User: The target is the hydrogenase maturation protease from Acidianus.

Target sequence: MRILIAGIGNSFMMDDGCGSYVVNSLKVEGVDVRDYSTGSMSLFDDAENYDLVIVIDAAAIEKDVEVIELKPRELGDSVLSMISSGSHGIGIEDIVTFLSTGRLKTRFILVGCKPHKIDVGIGLSTEMKQNCIKAIEELGKLLEIFNVKLNVEESKENFLKNEI

Starting binder: SLRKKLKELYERLKEKYKDNPEIQNFLDQLYYGSGFGADYYMMRLMEEVPPEDKDLAQRFLRAYVKIYRIRKYGRPNPEDL

Structure prediction before any mutation:
């Protein structure tokens, strides 16, 4: 099984950049890890080479962290119009729309982190830092299902060192 | 509205820096663009704008981010209006 761990988000918008901080902190072997930042359209080109893509991104969720498999839906004309309207950064809706075309067999799992501060700036809120630590823990559990060993403790140490 | 404020700030910066092709490009990529590379263009705009206009550029970027927040997260911060 070929697995890609993809970070998505805008690091110049505070908590929106959490995906980049997480993926750049990971200590893992046997999978590819890439920071897509705001260039996530290349993710769809890359995704055809993988069986599973795990996306780390900030998301409008009630919990601190959610792990959600993104499944195909009927072709969504409203989601298609968001892509064409120049939505800032490729998000969950764009992934769902692309999967709905049936062109990819790749599974997509979102590890979503609840943001607390979205503003012009660099760095994560205290709350988002805590959520990113939880996300690394959840990612470790998820990867274990696929027989991939994430060094959770070293990844958390790298994250905290990179964030100070 | 936020879009009218963004347009006003965009036009002020475009006119003030009409002889600076890099600033022109960064503004256009943010205002008209699809969002690809937005973090790069936000950073580069702040780097290239002279110190006396950093505040004007910051106001443009804040308007941009407020619109982005509504689109991605469905809710403005309390300070948005």
């Amino acid at each position: 099984m070929r697995i890609l761990i993809a970070g998505i988000g805008n690091s110049f918008m505070m908590d929106d950049g959490c995906g980049s901080y997480v993926v750049n902190s990971l200590k893992v072997e046997g999978v590819d890890v890439r920071d897509y930042s705001t260039g996530s359209m290349s993710l769809f080109d890359d995704a055809e080479n993988y069986d599973l893509v795990i996306v780390i991104d900030a998301a409008a969720i009630e919990k601190d962290v959610e792990v959600i498999e993104l499944k195909p839906r009927e072709l969504g004309d409203s989601v298609l119009s968001m892509i064409s309207s120049g939505s800032h950064g490729i998000g969950i809706e764009d992934i769902v729309t692309f999967l709905s075309t049936g062109r990819l067999k790749t599974r997509f799992i979102l590890v979503g982190c609840k943001p607390h501060k979205i503003d012009v700036g660099i760095g994560l809120s205290t709350e988002m830092k805590q959520n990113c630590i939880k996300a690394i823990e959840e990612l470790g559990k998820l990867l274990e299902i696929f027989n991939v060993k994430l060094n959770v403790e070293e990844s958390k140490e790298n994250f905290l060192k990179n964030e100070i | 509205s936020l879009r009218k404020k963004l347009k006003e700030l965009y036009e002020r910066l475009k006119e003030k820096y009409k002889d600076n092709p890099e600033i022109q490009n960064f503004l256009d990529q943010l205002y008209y663009g699809s969002g690809f590379g937005a973090d790069y263009y936000m950073m580069r705009l702040m780097e290239e704008v002279p110190p006396e206009d950093k505040d004007l550029a910051q106001r443009f970027l804040r308007a941009y981010v407020k619109i982005y927040r509504i689109r991605k997260y469905g809710r403005p911060n309390p300070e948005d209006l």

Advisor: All structures and outcomes here are computed predictions, not measurements.

User: The binder's V65 packs against target M13, I118, D119 and V120. Does V65L make a better or a worse binder?

Advisor: A far worse one, by prediction, so the starting design remains the current lead. No reliable binding pose emerges. Valine probably fits snugly among these residues, leaving little room for the longer leucine.

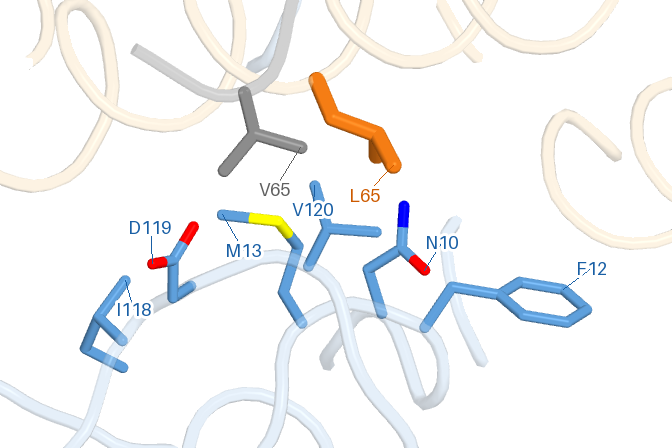
Binder V65L near target M13, I118, D119 and V120, with the old side chain gray, the new one orange and target residues blue. Only one of the repeated predictions is pictured each time, with dashes for its possible hydrogen bonds; only those that persist from model to model count as bonds in the text.

User: Binder D39 rests against target F12 and T38 and hydrogen-bonds to T38, while binder R71 grazes target S85 and S87. Would D39E with R71A improve the design?

Advisor: Probably not; it looks far worse, and both are dropped. The complex cannot be modelled with confidence. D39 has more contact to lose, making it the likelier cause, but this candidate cannot separate the replacements.

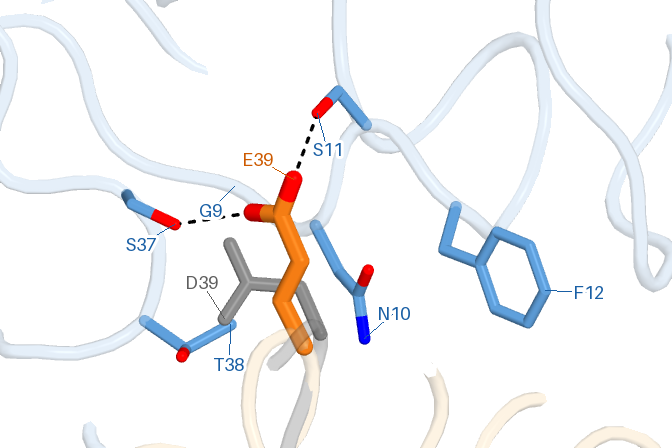
Binder D39E beside target N10, F12, S37 and T38.

User: Binder S34, in a loop, only brushes target H88 and G89. Does S34N gain or lose affinity?

Advisor: It gains predicted affinity and becomes the current lead. Asparagine brushes the same residues plus target I90. Such faint contacts do not explain the gain, though asparagine may suit the shape of the binder's loop.

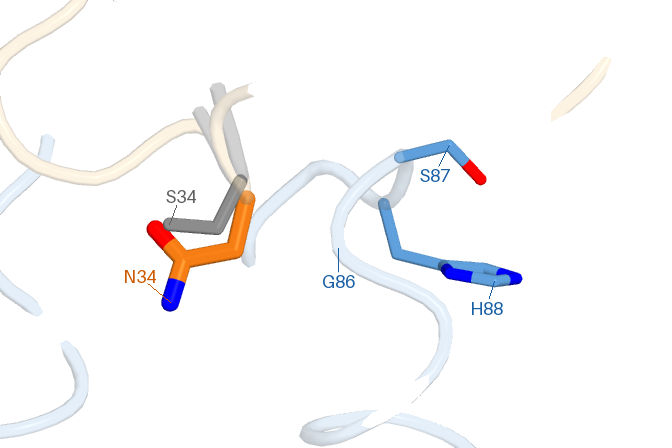
Binder S34N near target G86, S87 and H88.

User: Binder F36, in that loop, lies against target G39 and M41, and binder L61 just reaches target V120. Is the binder better or worse with F36P and L61M?

Advisor: It is predicted to be worse, so neither is kept. P36 only skims target T38, S40 and G89, while M61 packs against target V120. Proline may restrict the loop awkwardly, but either replacement could be responsible.

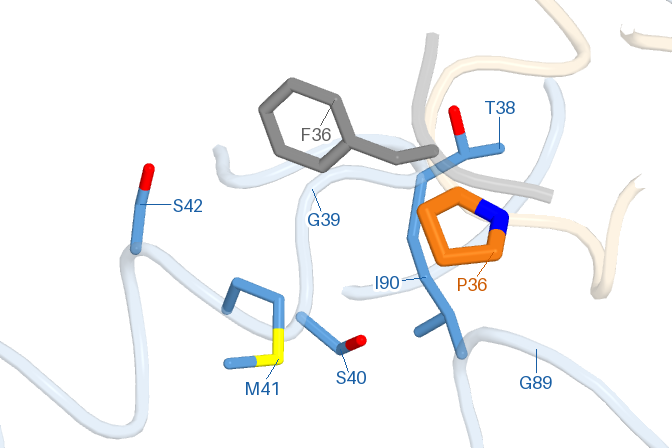
Binder F36P near target T38, G39, M41 and G89.

User: The backbone of binder G37 hydrogen-bonds to target T38. Would G37P make the binder better?

Advisor: Probably not; it looks far worse, and glycine stays. P37 keeps only a glancing contact with T38. Binder D39 gains a hydrogen bond to target S37, and binder R71 gains a backbone bond to target G89 and packing on I90, yet these do not compensate. Proline lacks a backbone NH and cannot adopt many of glycine's conformations, which probably spoils the fit at T38.

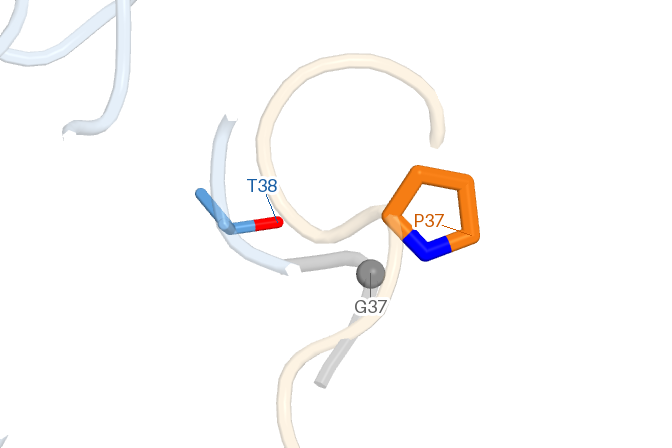
Binder G37P beside target T38.

User: In the current lead, binder R71 leans on target H88. Does R71Y gain or lose affinity?

Advisor: Neither; predicted affinity is about the same, so arginine stays. Y71 instead packs against target G86 and forms a backbone-to-backbone hydrogen bond with it. One contact seems to substitute for another, suggesting that the positive charge is not essential.

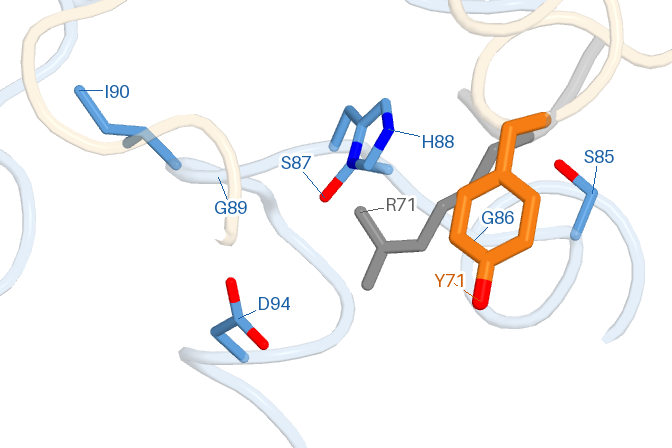
Binder R71Y near target G86, S87 and H88.

User: Binder D39 still touches target F12 and hydrogen-bonds to T38. Does D39E alone give a better or a worse binder?

Advisor: A far worse one in the prediction, again without a dependable pose, and it is discarded. This replacement can therefore do the damage without R71A. Glutamate keeps the charge but adds a carbon, probably pushing the carboxylate past the spot where it bonds to T38.

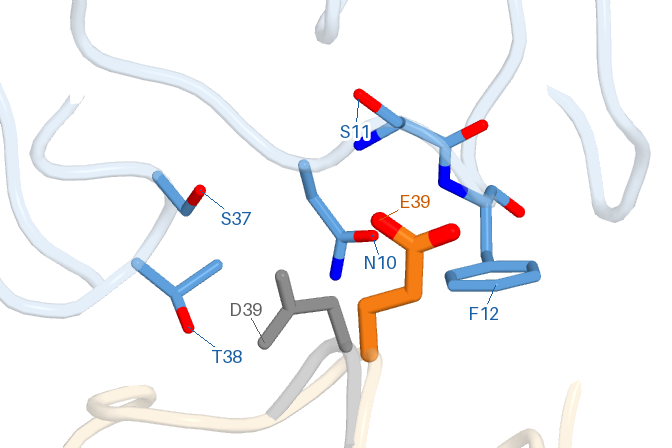
Binder D39E laid onto the earlier design's pose, near target N10, F12 and T38.

User: Binder K72 forms salt bridges with target D16 and D57. Would K72V help?

Advisor: Probably not; it looks far worse, so lysine stays. No convincing bound arrangement is found. Valine is short and uncharged, and would likely leave these neighboring aspartates without a positive partner.

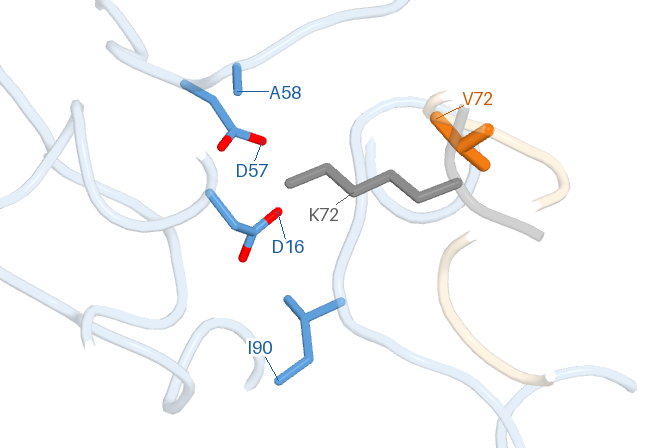
Binder K72V laid onto the earlier design's pose, near target D16 and D57.

User: Binder F36 contacts target G39 and M41, and binder M43, in the helix after the loop, contacts target F12. Does F36A with M43R gain or lose affinity?

Advisor: It gains affinity in the prediction, and the current lead now carries both, along with S34N. A36 lightly touches target T38, S40 and G89. R43 still packs on F12, presumably through the hydrocarbon part of its side chain. Binder L61 settles against target V120, while binder D39 loses contact with F12.

Neither replacement can be credited alone. However, A36 gives up the same contacts as P36, so losing the ring is probably not the whole reason that earlier candidate suffers.

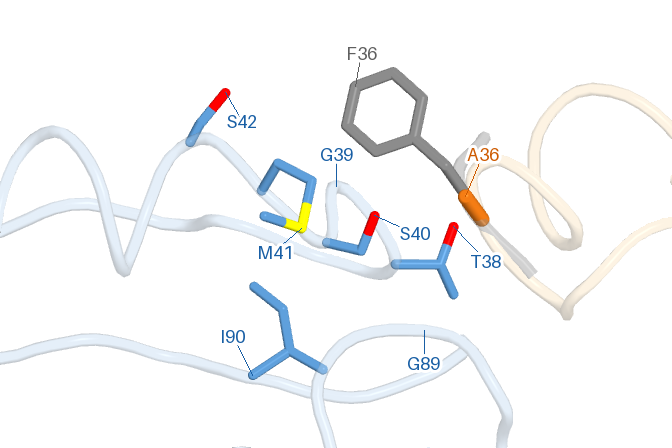
Binder F36A near target T38, G39, M41 and G89.

User: Binder E22 and Q29, in the second helix, have no consistent contact with the target. Do E22D and Q29E make it better or worse?

Advisor: Neither; predicted binding stays comparable, and they are not kept. The new residues also make no lasting contact, which probably explains why they matter so little.

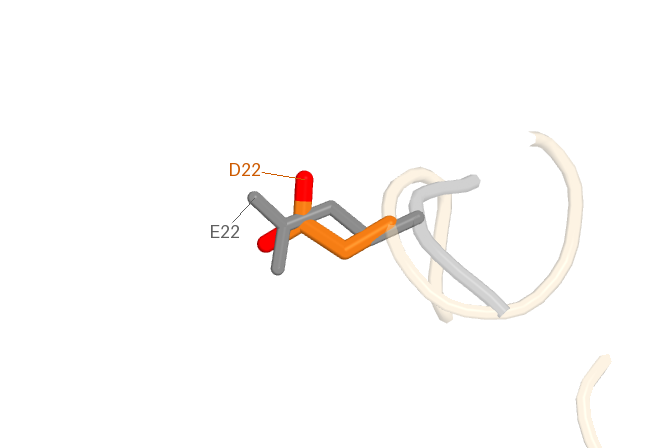
Binder E22D, with no target residue close enough to draw.

User: Binder D39 now packs against target T38 and hydrogen-bonds to it. Would D39T be an improvement?

Advisor: Probably not; it looks far worse, and aspartate stays. T39 hydrogen-bonds to target N10 and S37 and has a backbone bond to T38, but loses the packing there. Since glutamate also fares badly, the site seems to need aspartate's particular length and carboxylate together.

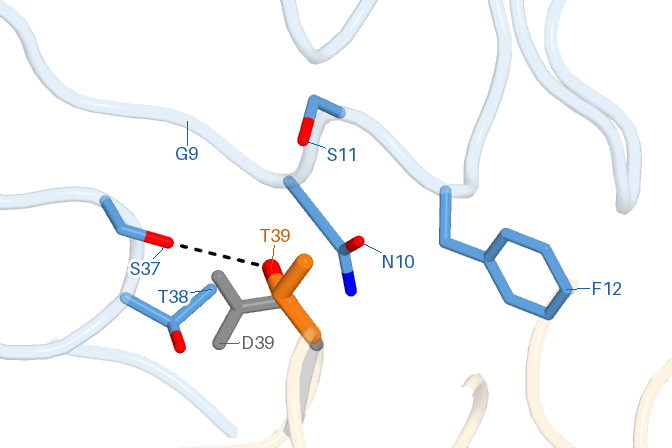
Binder D39T near target N10, S37 and T38.

User: Besides its salt bridges to target D16 and D57, binder K72 now has a backbone hydrogen bond to target S84. Does K72A gain or lose affinity?

Advisor: It loses a great deal of predicted affinity and is set aside. The binder shifts, leaving A72 just grazing target E93. Binder G37 loses its backbone bond to target T38, binder Y64 leaves target M13, and binder R69 stops packing on target I118, although binder D39 gains a bond to target S37. Together with K72V, this suggests that the salt bridges hold the whole binder in position.

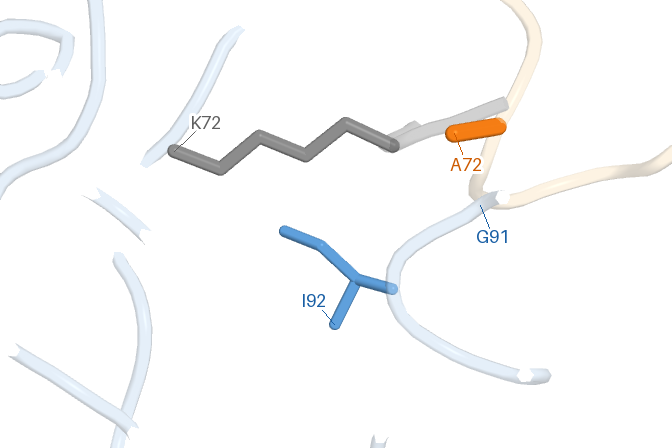
Binder K72A near target G91 and I92, with the old binder laid onto the new pose.

User: Binder R69 packs against target I118 and hydrogen-bonds to its backbone. Does R69A make a better or a worse binder?

Advisor: A better one, by prediction, and it joins the current lead. A69 has little contact with I118, but binder P78 now packs there, and binder Q58 meets target V120. A backbone-to-backbone bond between binder G37 and target T38 is lost. Removing the bulky arginine may let the binder's helix and tail settle more closely against this target loop.

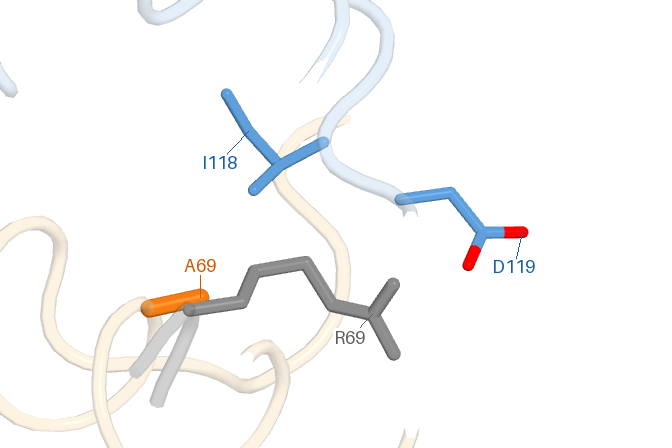
Binder R69A beside target I118 and D119.

User: Binder L81, at the end of the tail, brushes target K114. Would L81M make the binder better?

Advisor: Probably not; it looks unchanged, so leucine stays. M81 packs against target A60, but a contact from a chain end that is likely mobile may be worth little.

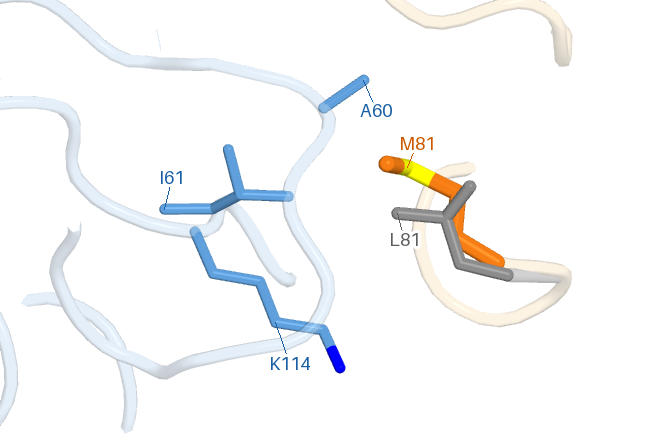
Binder L81M near target A60, I61 and K114.

User: Binder R71 now lies against target S87 and H88. Does R71M gain or lose affinity?

Advisor: Neither; predicted affinity is roughly conserved, and the current lead stands. M71 retains the packing on H88 but not on S87. As with tyrosine, a large uncharged side chain seems to serve about as well as arginine.

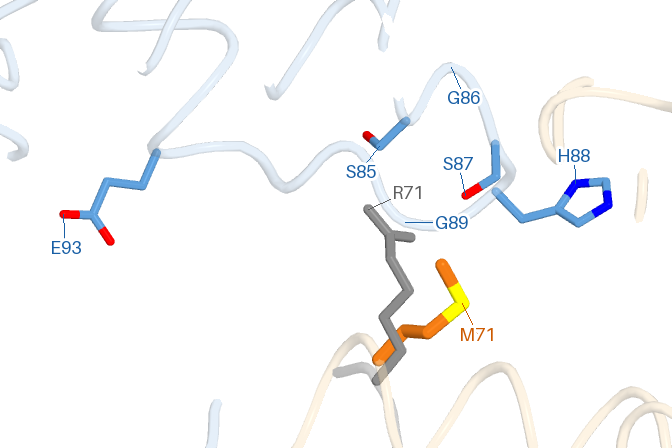
Binder R71M near target S87, H88 and G89.

User: Which design is best overall?

Advisor: The one carrying S34N, F36A, M43R and R69A. It is predicted to bind far better than the start, with a confidently modelled interface.

Final binder: SLRKKLKELYERLKEKYKDNPEIQNFLDQLYYGNGAGADYYMRRLMEEVPPEDKDLAQRFLRAYVKIYAIRKYGRPNPEDL

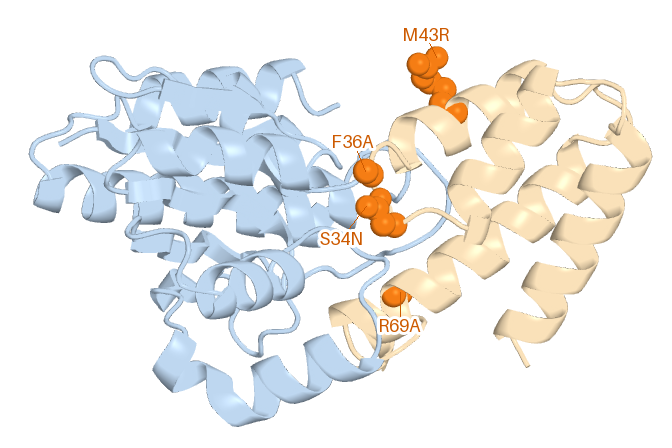
The final complex, with the target pale blue, the binder pale orange and side chains that differ from the start as orange spheres.

User: What does this target want from a binder?

Advisor: The predictions favor a long, positive side chain at binder position 72 to pair with target D16 and D57. Nearby, binder Y68 and Y73 hydrogen-bond to D16, and Y73 also covers target A58 to A60, P115 and I118. At target T38, they favor glycine at binder 37 and aspartate at 39, with A38 adding a backbone bond.

The target's hydrophobic patch of F12, M13, I118 and V120 is best met by a compact valine at binder 65, surrounded by M42, M46, L61 and Y64, with binder R62 pairing with target D119. Those supporting residues and the tyrosines are not tested individually, so their importance is inferred from contacts.

The predictions also favor a small residue at binder 69, asparagine at 34, and A36 with R43 as a pair. Binder positions 22, 29, 71 and 81 appear more forgiving. The changes to avoid are leucine at 65, proline at 37, even close substitutes for aspartate at 39, and short, uncharged residues at 72.